# Fitting a nanobody to a helical face of importin subunit beta-3

A small hydrophobic patch surrounded by polar side chains is awkward to bind: a partner has to bury the patch while compensating its neighbours for the water they lose. Here that surface belonged to importin subunit beta-3 from Coemansia, and the binder was a nanobody. All structures and effects on binding were computed, not measured.

Target sequence: MSSYEQTAALLKGLMSNLMSTDNNVRSQAETALNSEWRDVQPQTLLGSLAFLVHRDNEATARAFAAVLLRRIAFQDVKAGDNKEDERTVWSLVPNGVHQAVKNELLGALKDETDRGTRHKLCDTISEITNNEGKNALVFSV

Starting nanobody: QVQLQESGGGLVQAGGSLRLSCAVSGITVSDYSFYWYRQAPGKQRELVAIIFINGKTAYADSAKGRFTISRDNTKNTVYLQMDNLKPEDTAVYYCNALSTDDKYWGQGTQVTVSS

This is the structural model for those sequences.
């Protein structure tokens, strides 16, 4: 069992609360995502989201994971207070994580049959491609 | 002053059970989400179980089916029931309370599972 698969269930629980109509539930989930995942274990976060994009049984969860992956990966990470540091979460994780994410997304592109979910998946693949140049995803296939 | 005090750890044989408690003062447990983390020597801290503010729970796959997180609002306490324990569950277990504005940690309780 991959470490991404092992932690994906925890992350799916958090994602459910990120979609809550209750503002307090949603706000706490956003704080947790940032403080307990993005800031502490960004490698696990990106890998587990990619796992959910490809492997989760629910189309809504796959679609939301794709949107969340794109949003988190390309958030600016503030290293200080000035000069508007432009580093992204994607740039701060190792290349092995990039490859694992790309492999899951390409597998998801092959397997995904839900039209709405496929649209979100394609948006996420496009943003990764734009940030790394064209050959990143083409080369890995 | 906010305090989270873990207890209930100890030495147990593989296949055994332990119930960890996180006694909370200075805040109301129903206003917070609670997280149980564990850390084995030389390893990164890992998240094991969550109880969200709305009462929903989530578990790492390594804990699913064996561990149960719960809270008792009357006692202002969060629990982790751990069944069918394995040597790989050996770690210091920490409770963590989280809200939009605040994060609090307990000091940890040692769980040791012998073969």

Numbering is sequential along each chain, with no antibody scheme applied. In the starting model, binder L47, I50, A58 and A60 gathered around target L10. The CDR1 loop hydrogen-bonded to target Q28, while binder Y37 and K103 engaged target E36. Each candidate was made by mutating the baseline, the best nanobody up to that point.

## CDR3 and the polar helix

The first candidate was T100D/K103L. Binder T100 had grazed target N24, S27, Q28 and T31, and K103 had formed a salt bridge with target E36. Carrying both mutations, the modelled complex appeared far less stable than the baseline. No reliable pose emerged. Removing a positive charge and adding a negative one may have suited the acidic E36 poorly.

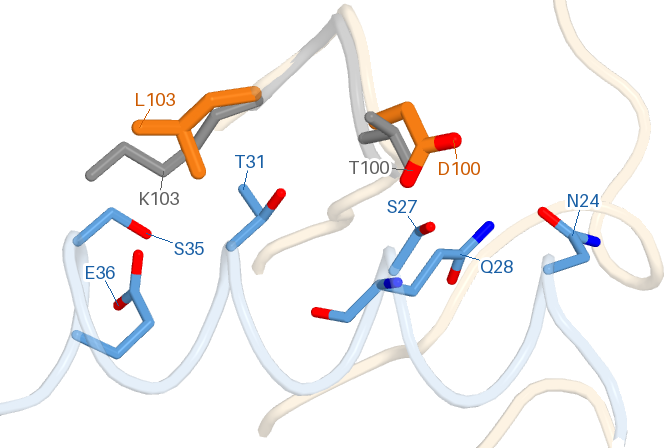
T100D/K103L laid onto the baseline pose near target S27, Q28, T31 and E36, with old side chains gray, new ones orange and target residues blue. Throughout, dashed lines are the polar contacts of just the one model drawn; only those that persist from model to model count as bonds in the text.

## CDR2 and the edge of CDR1

I50W/A58W replaced two residues that had rested against target L10. With these mutations applied, predicted binding fell steeply. The nanobody could not be placed with confidence, plausibly because two indole rings needed more room than the space around that leucine allowed.

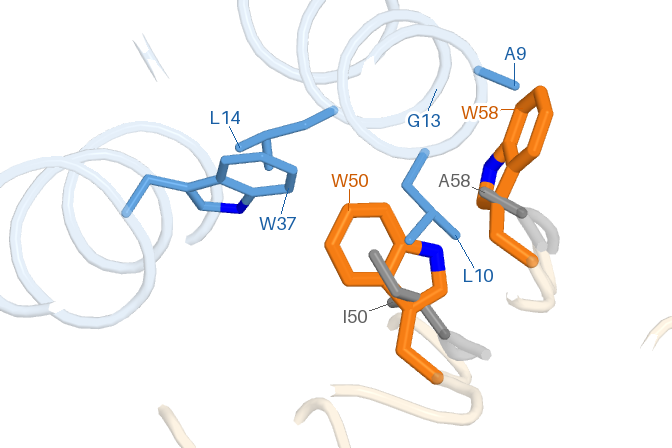
I50W/A58W beside target A9, L10, G13, L14 and W37.

In F52L/K56L, the phenylalanine had covered target G13, L14 and N17, while the lysine had only brushed target S16 and N17. Computed binding strength was far lower than the baseline's, and the pose became uncertain. A glycine leaves a flat spot on a helix that a ring can cover well, so I suspected F52L, although the pair did not separate the effects.

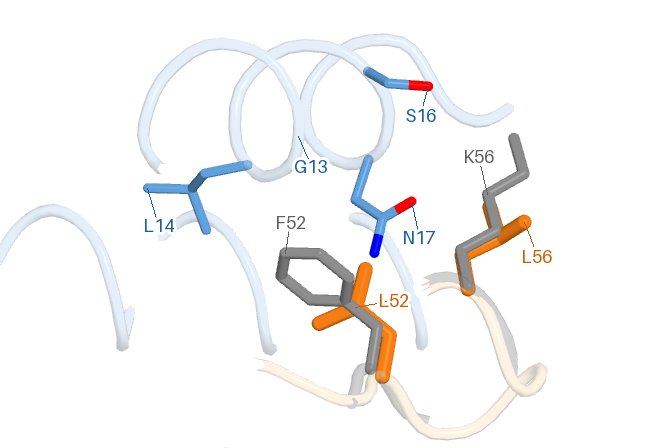
F52L/K56L laid onto the baseline pose by target G13, L14, S16 and N17.

Y32S removed a CDR1 ring that had scarcely reached target Q28. Under this mutation, the predicted interface became much weaker, with no dependable pose. So slight a contact did not explain the loss; perhaps the tyrosine supported the loop's shape.

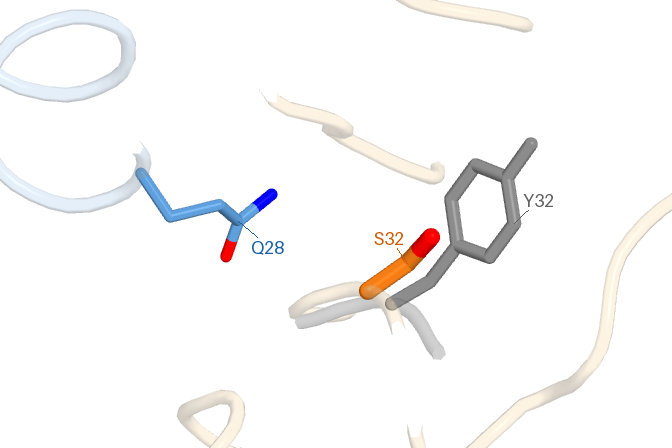
Y32S next to target Q28.

G55D/Y59F altered a CDR2 glycine with no persistent target contact and a tyrosine that had skimmed target A9 and L10. Carrying the pair, the binder improved in predicted binding and became the baseline. D55 stayed clear of the target, and F59 remained marginal. Elsewhere, binder S62 gained a backbone hydrogen bond to target Q6, and binder F52 lost its packing against target N17. The contacts offered no clear cause, though the loop may have settled differently.

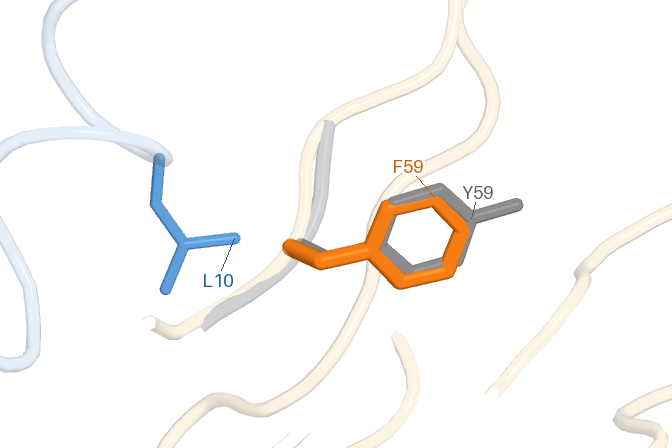
Y59F near target L10.

## The CDR3 threonine

On that background, T100G removed a side chain that had lightly touched target S27, Q28 and T31. All told, the variant was predicted to bind far more weakly. Its placement was unresolved, and glycine may have made CDR3 too flexible to present a consistent surface.

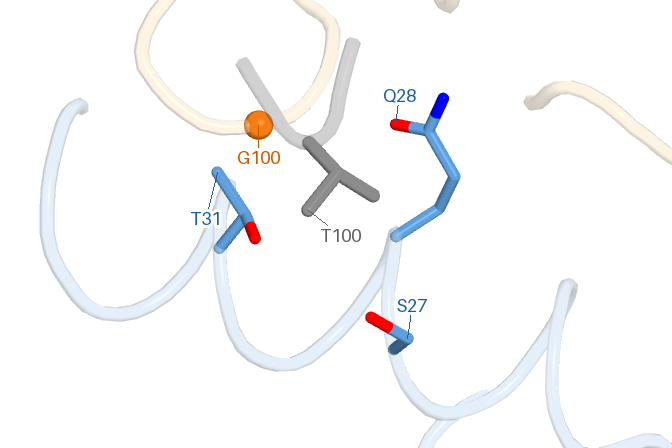
T100G opposite target S27, Q28 and T31.

T100Y/K103N enlarged the same threonine and replaced the lysine paired with target E36. With both mutations, the modelled complex appeared much less stable than the baseline and had no convincing pose. Crowding by tyrosine, an unreplaced salt bridge, or both could have been responsible.

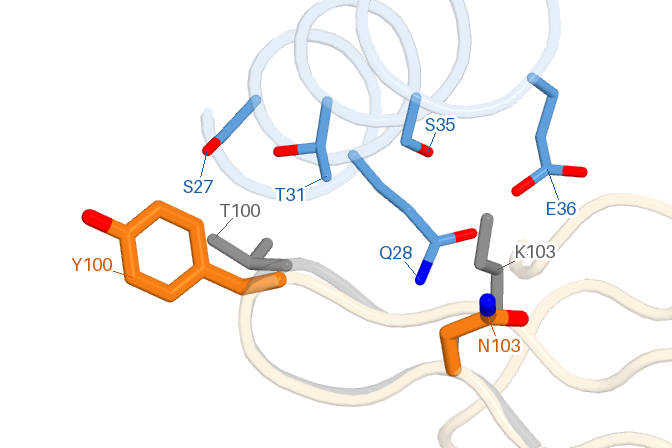
T100Y/K103N laid onto the baseline pose by target S27, Q28, T31 and E36.

## Binder position 35 and target E36

Y35S/A58S put serines where the tyrosine had leaned on target E36 and the alanine on target L10. Once these were applied, predicted binding dropped sharply. No trustworthy pose remained, possibly because small hydroxyl groups were poor substitutes for the original packing surfaces.

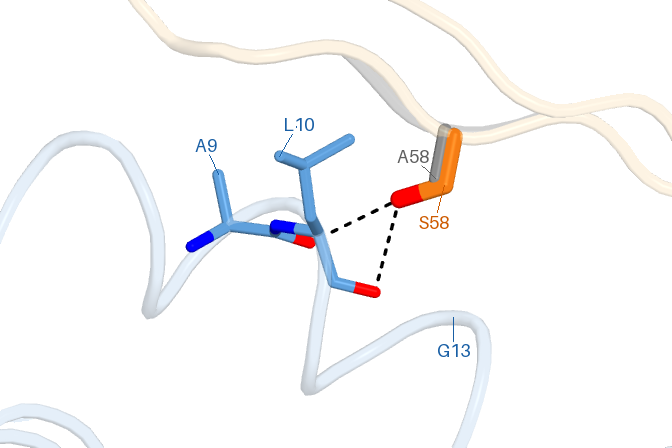
A58S beside target A9, L10 and G13.

Y35Q/I53S changed that tyrosine along with an isoleucine that had lain against target V25 and Q28. Predicted binding strength was far below the baseline's, and the binding geometry was unsettled. Losing the ring or the nonpolar cover over V25 could each have mattered.

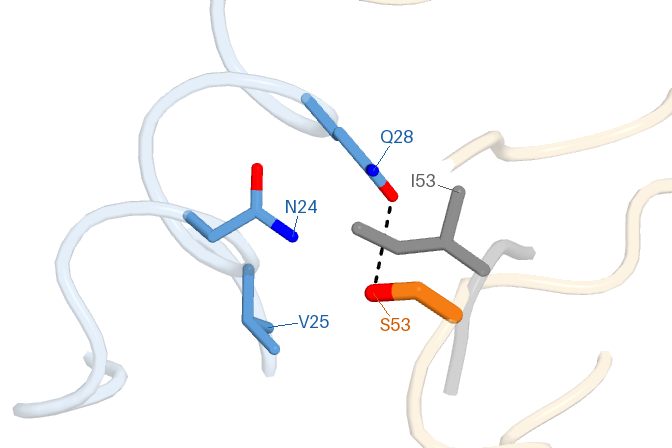
I53S near target N24, V25 and Q28.

Y35H alone exchanged the ring against target E36 for a smaller one. Under this mutation, the computed interface became stronger, and H35 joined D55 and F59 in the baseline. Histidine still packed against E36. Binder L98 gained packing with target T31, and binder T100 with target S27, while binder S33 lost a backbone hydrogen bond to target Q28. A compact polar ring may have suited the glutamate and let CDR3 settle closer.

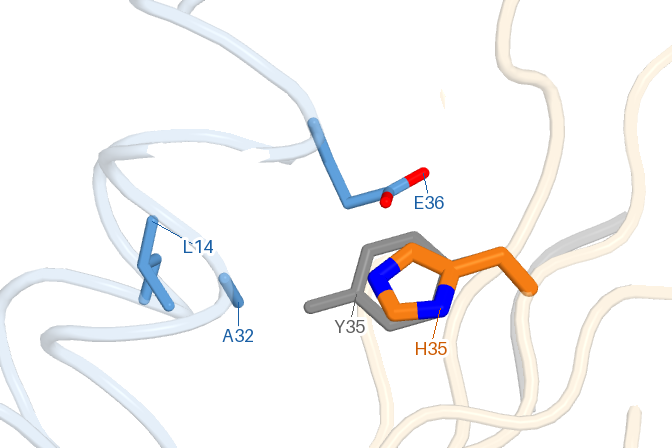
Y35H among target L14, A32 and E36.

## Packing across the loops

In N54M/T100I, the asparagine had hydrogen-bonded to target N17 and touched target V25, and the threonine had sat against target S27. Carrying these mutations, the binder was severely impaired in predicted binding. It found no well-defined pose. Neither new side chain could offer the hydrogen bonding of the old one, a likely handicap on this polar surface.

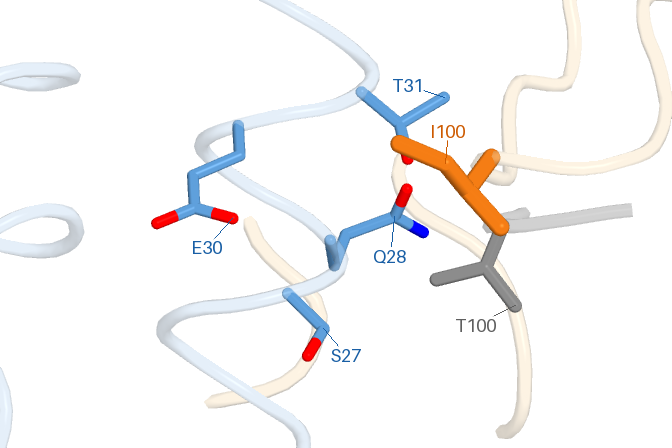
T100I laid onto the baseline pose by target S27, Q28, E30 and T31.

I50M replaced a branched side chain on target L10 with a longer, unbranched one. Overall, this variant was expected to bind much more weakly. Methionine still touched L10, so the contacts did not explain the result. Isoleucine's shape and rigidity may have mattered beyond its hydrophobicity.

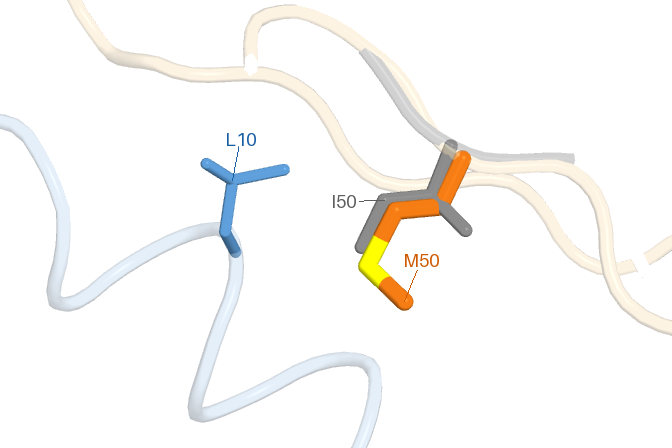
I50M against target L10.

S33R introduced a long cationic side chain where serine had packed against target Q28. With arginine there, the modelled complex looked far less stable than the baseline. No credible pose was found, suggesting too little room between CDR1 and the helix.

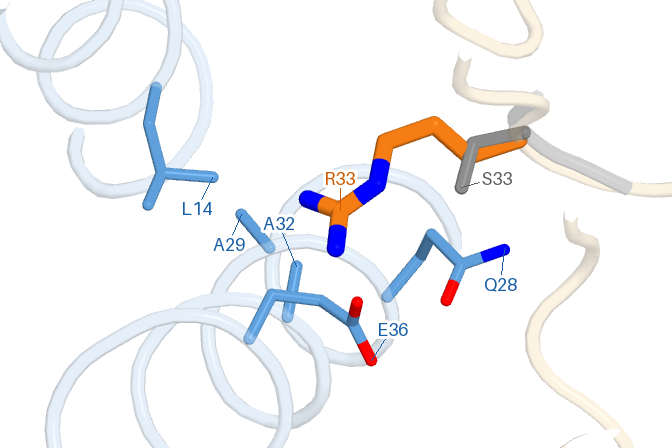
S33R laid onto the baseline pose by target L14, Q28, A32 and E36.

L98H changed a CDR3 leucine that had spanned target T31, A32 and E36 and made a backbone hydrogen bond to target Q28. When it was applied, computed binding went down steeply, leaving the pose in doubt. A flat, polar imidazole probably matched the methyl groups of that threonine and alanine less well.

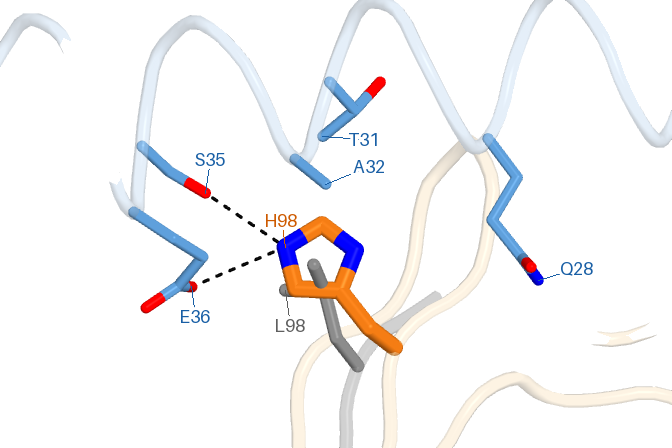
L98H facing target Q28, T31, A32 and E36.

A58S, now on its own, added a hydroxyl to the alanine beside target L10. Binding strength seemed lower than the baseline's in the prediction. Serine kept the packing and hydrogen-bonded to the backbone of target A9 and L10, while binder D61 gained contact with target M1. The new bonding may not have repaid the cost of stripping water from the hydroxyl.

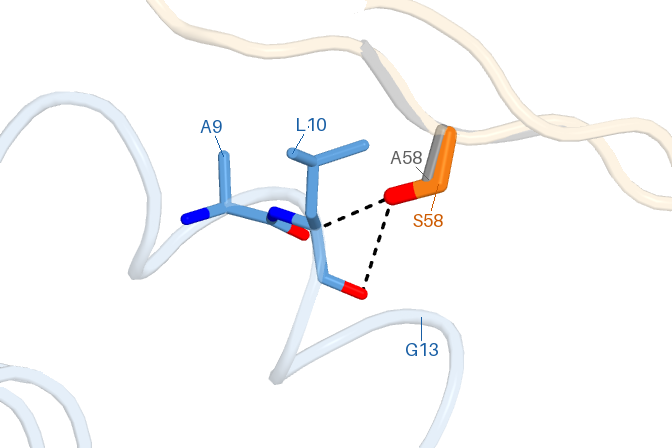
A58S alongside target A9, L10 and G13.

S33Q/I53L altered the serine on target Q28 and the isoleucine on target V25 and Q28. Under this pair, the predicted interface became far weaker. Both replacements kept their partners, binder S62 gained a hydrogen bond to target Q6, and binder T100 gained a backbone one to target Q28. Those contacts did not account for the loss; glutamine's bulk or leucine's different branching might have strained the fit.

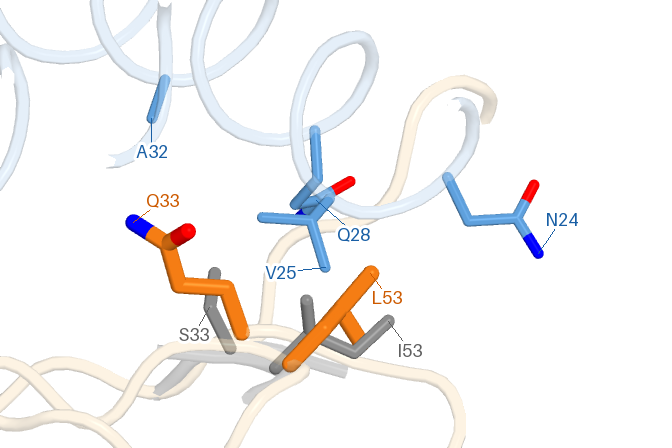
S33Q/I53L near target N24, V25, Q28 and A32.

F52G deleted the ring lying over target G13 and L14. Without it, the binder was greatly impaired in predicted binding and could not be reliably positioned. Uncovering that nonpolar patch was the likely cause, consistent with the earlier candidate containing F52L.

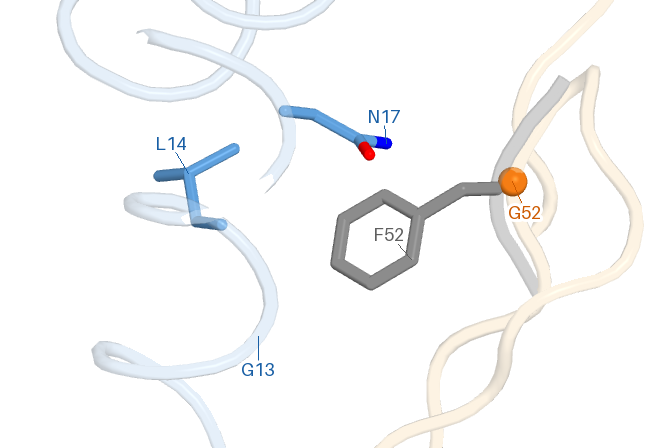
F52G laid onto the baseline pose by target G13, L14 and N17.

## Target Q28 and E36

In S33G/N96R, the serine had rested on target Q28 and the asparagine had hydrogen-bonded to target E36. All told, the variant was predicted to bind more strongly, and both mutations were kept. G33 made a backbone hydrogen bond to Q28. R96 packed against E36 and formed a salt bridge with it, while binder K103 lost its own. Binder T100 traded packing on target S27 for a hydrogen bond and added a backbone hydrogen bond to target T31. Glycine may have allowed a closer approach while arginine took over the charge pairing, but neither was tested alone.

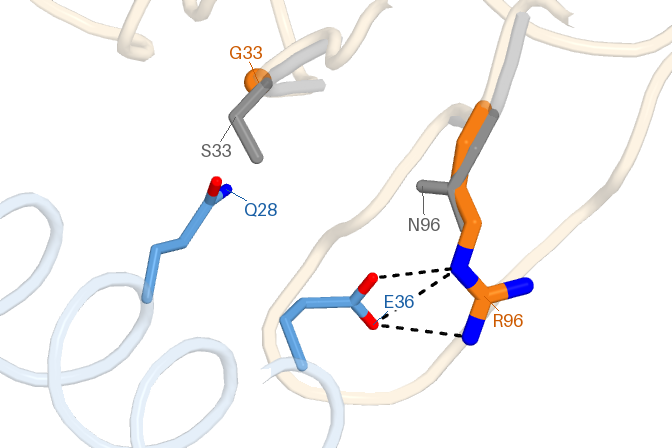
S33G/N96R with target Q28 and E36.

## The whole interface

The best design carried S33G/Y35H/G55D/Y59F/N96R. Its interface was confidently modelled, and it was predicted to bind far better than the starting nanobody.

Final nanobody: QVQLQESGGGLVQAGGSLRLSCAVSGITVSDYGFHWYRQAPGKQRELVAIIFINDKTAFADSAKGRFTISRDNTKNTVYLQMDNLKPEDTAVYYCRALSTDDKYWGQGTQVTVSS

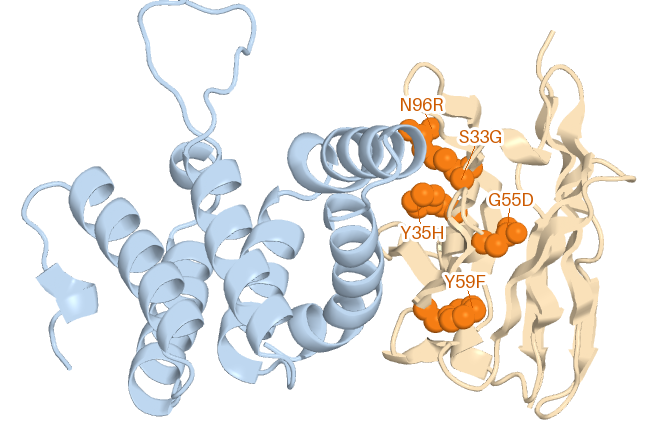
The final complex, with the target pale blue, the binder pale orange and side chains that differ from the start as orange spheres.

On the nonpolar patch, the predictions favored the original packing: binder L47, I50, A58 and A60 around target L10, and an aromatic F52 over target G13 and L14. They also favored keeping aliphatic side chains at binder I53, against target V25, and L98, against target T31 and A32.

On the polar surround, they favored a very small residue at binder position 33 facing target Q28, and hydrogen bonding from binder N54 to target N17 and from binder T100 to target S27. Target E36 was best served by the binder's compact H35 ring, Y37 hydroxyl and R96 cation. Binder D55 and F59 helped as a pair, apparently indirectly.

The predictions argued against added bulk at binder positions 33 and 50, polar replacements at 58 and 98, loss of the rings at 32 and 52, and glycine at 100. Even a new hydrogen bond was no guarantee of better predicted binding where a nonpolar side chain already fitted.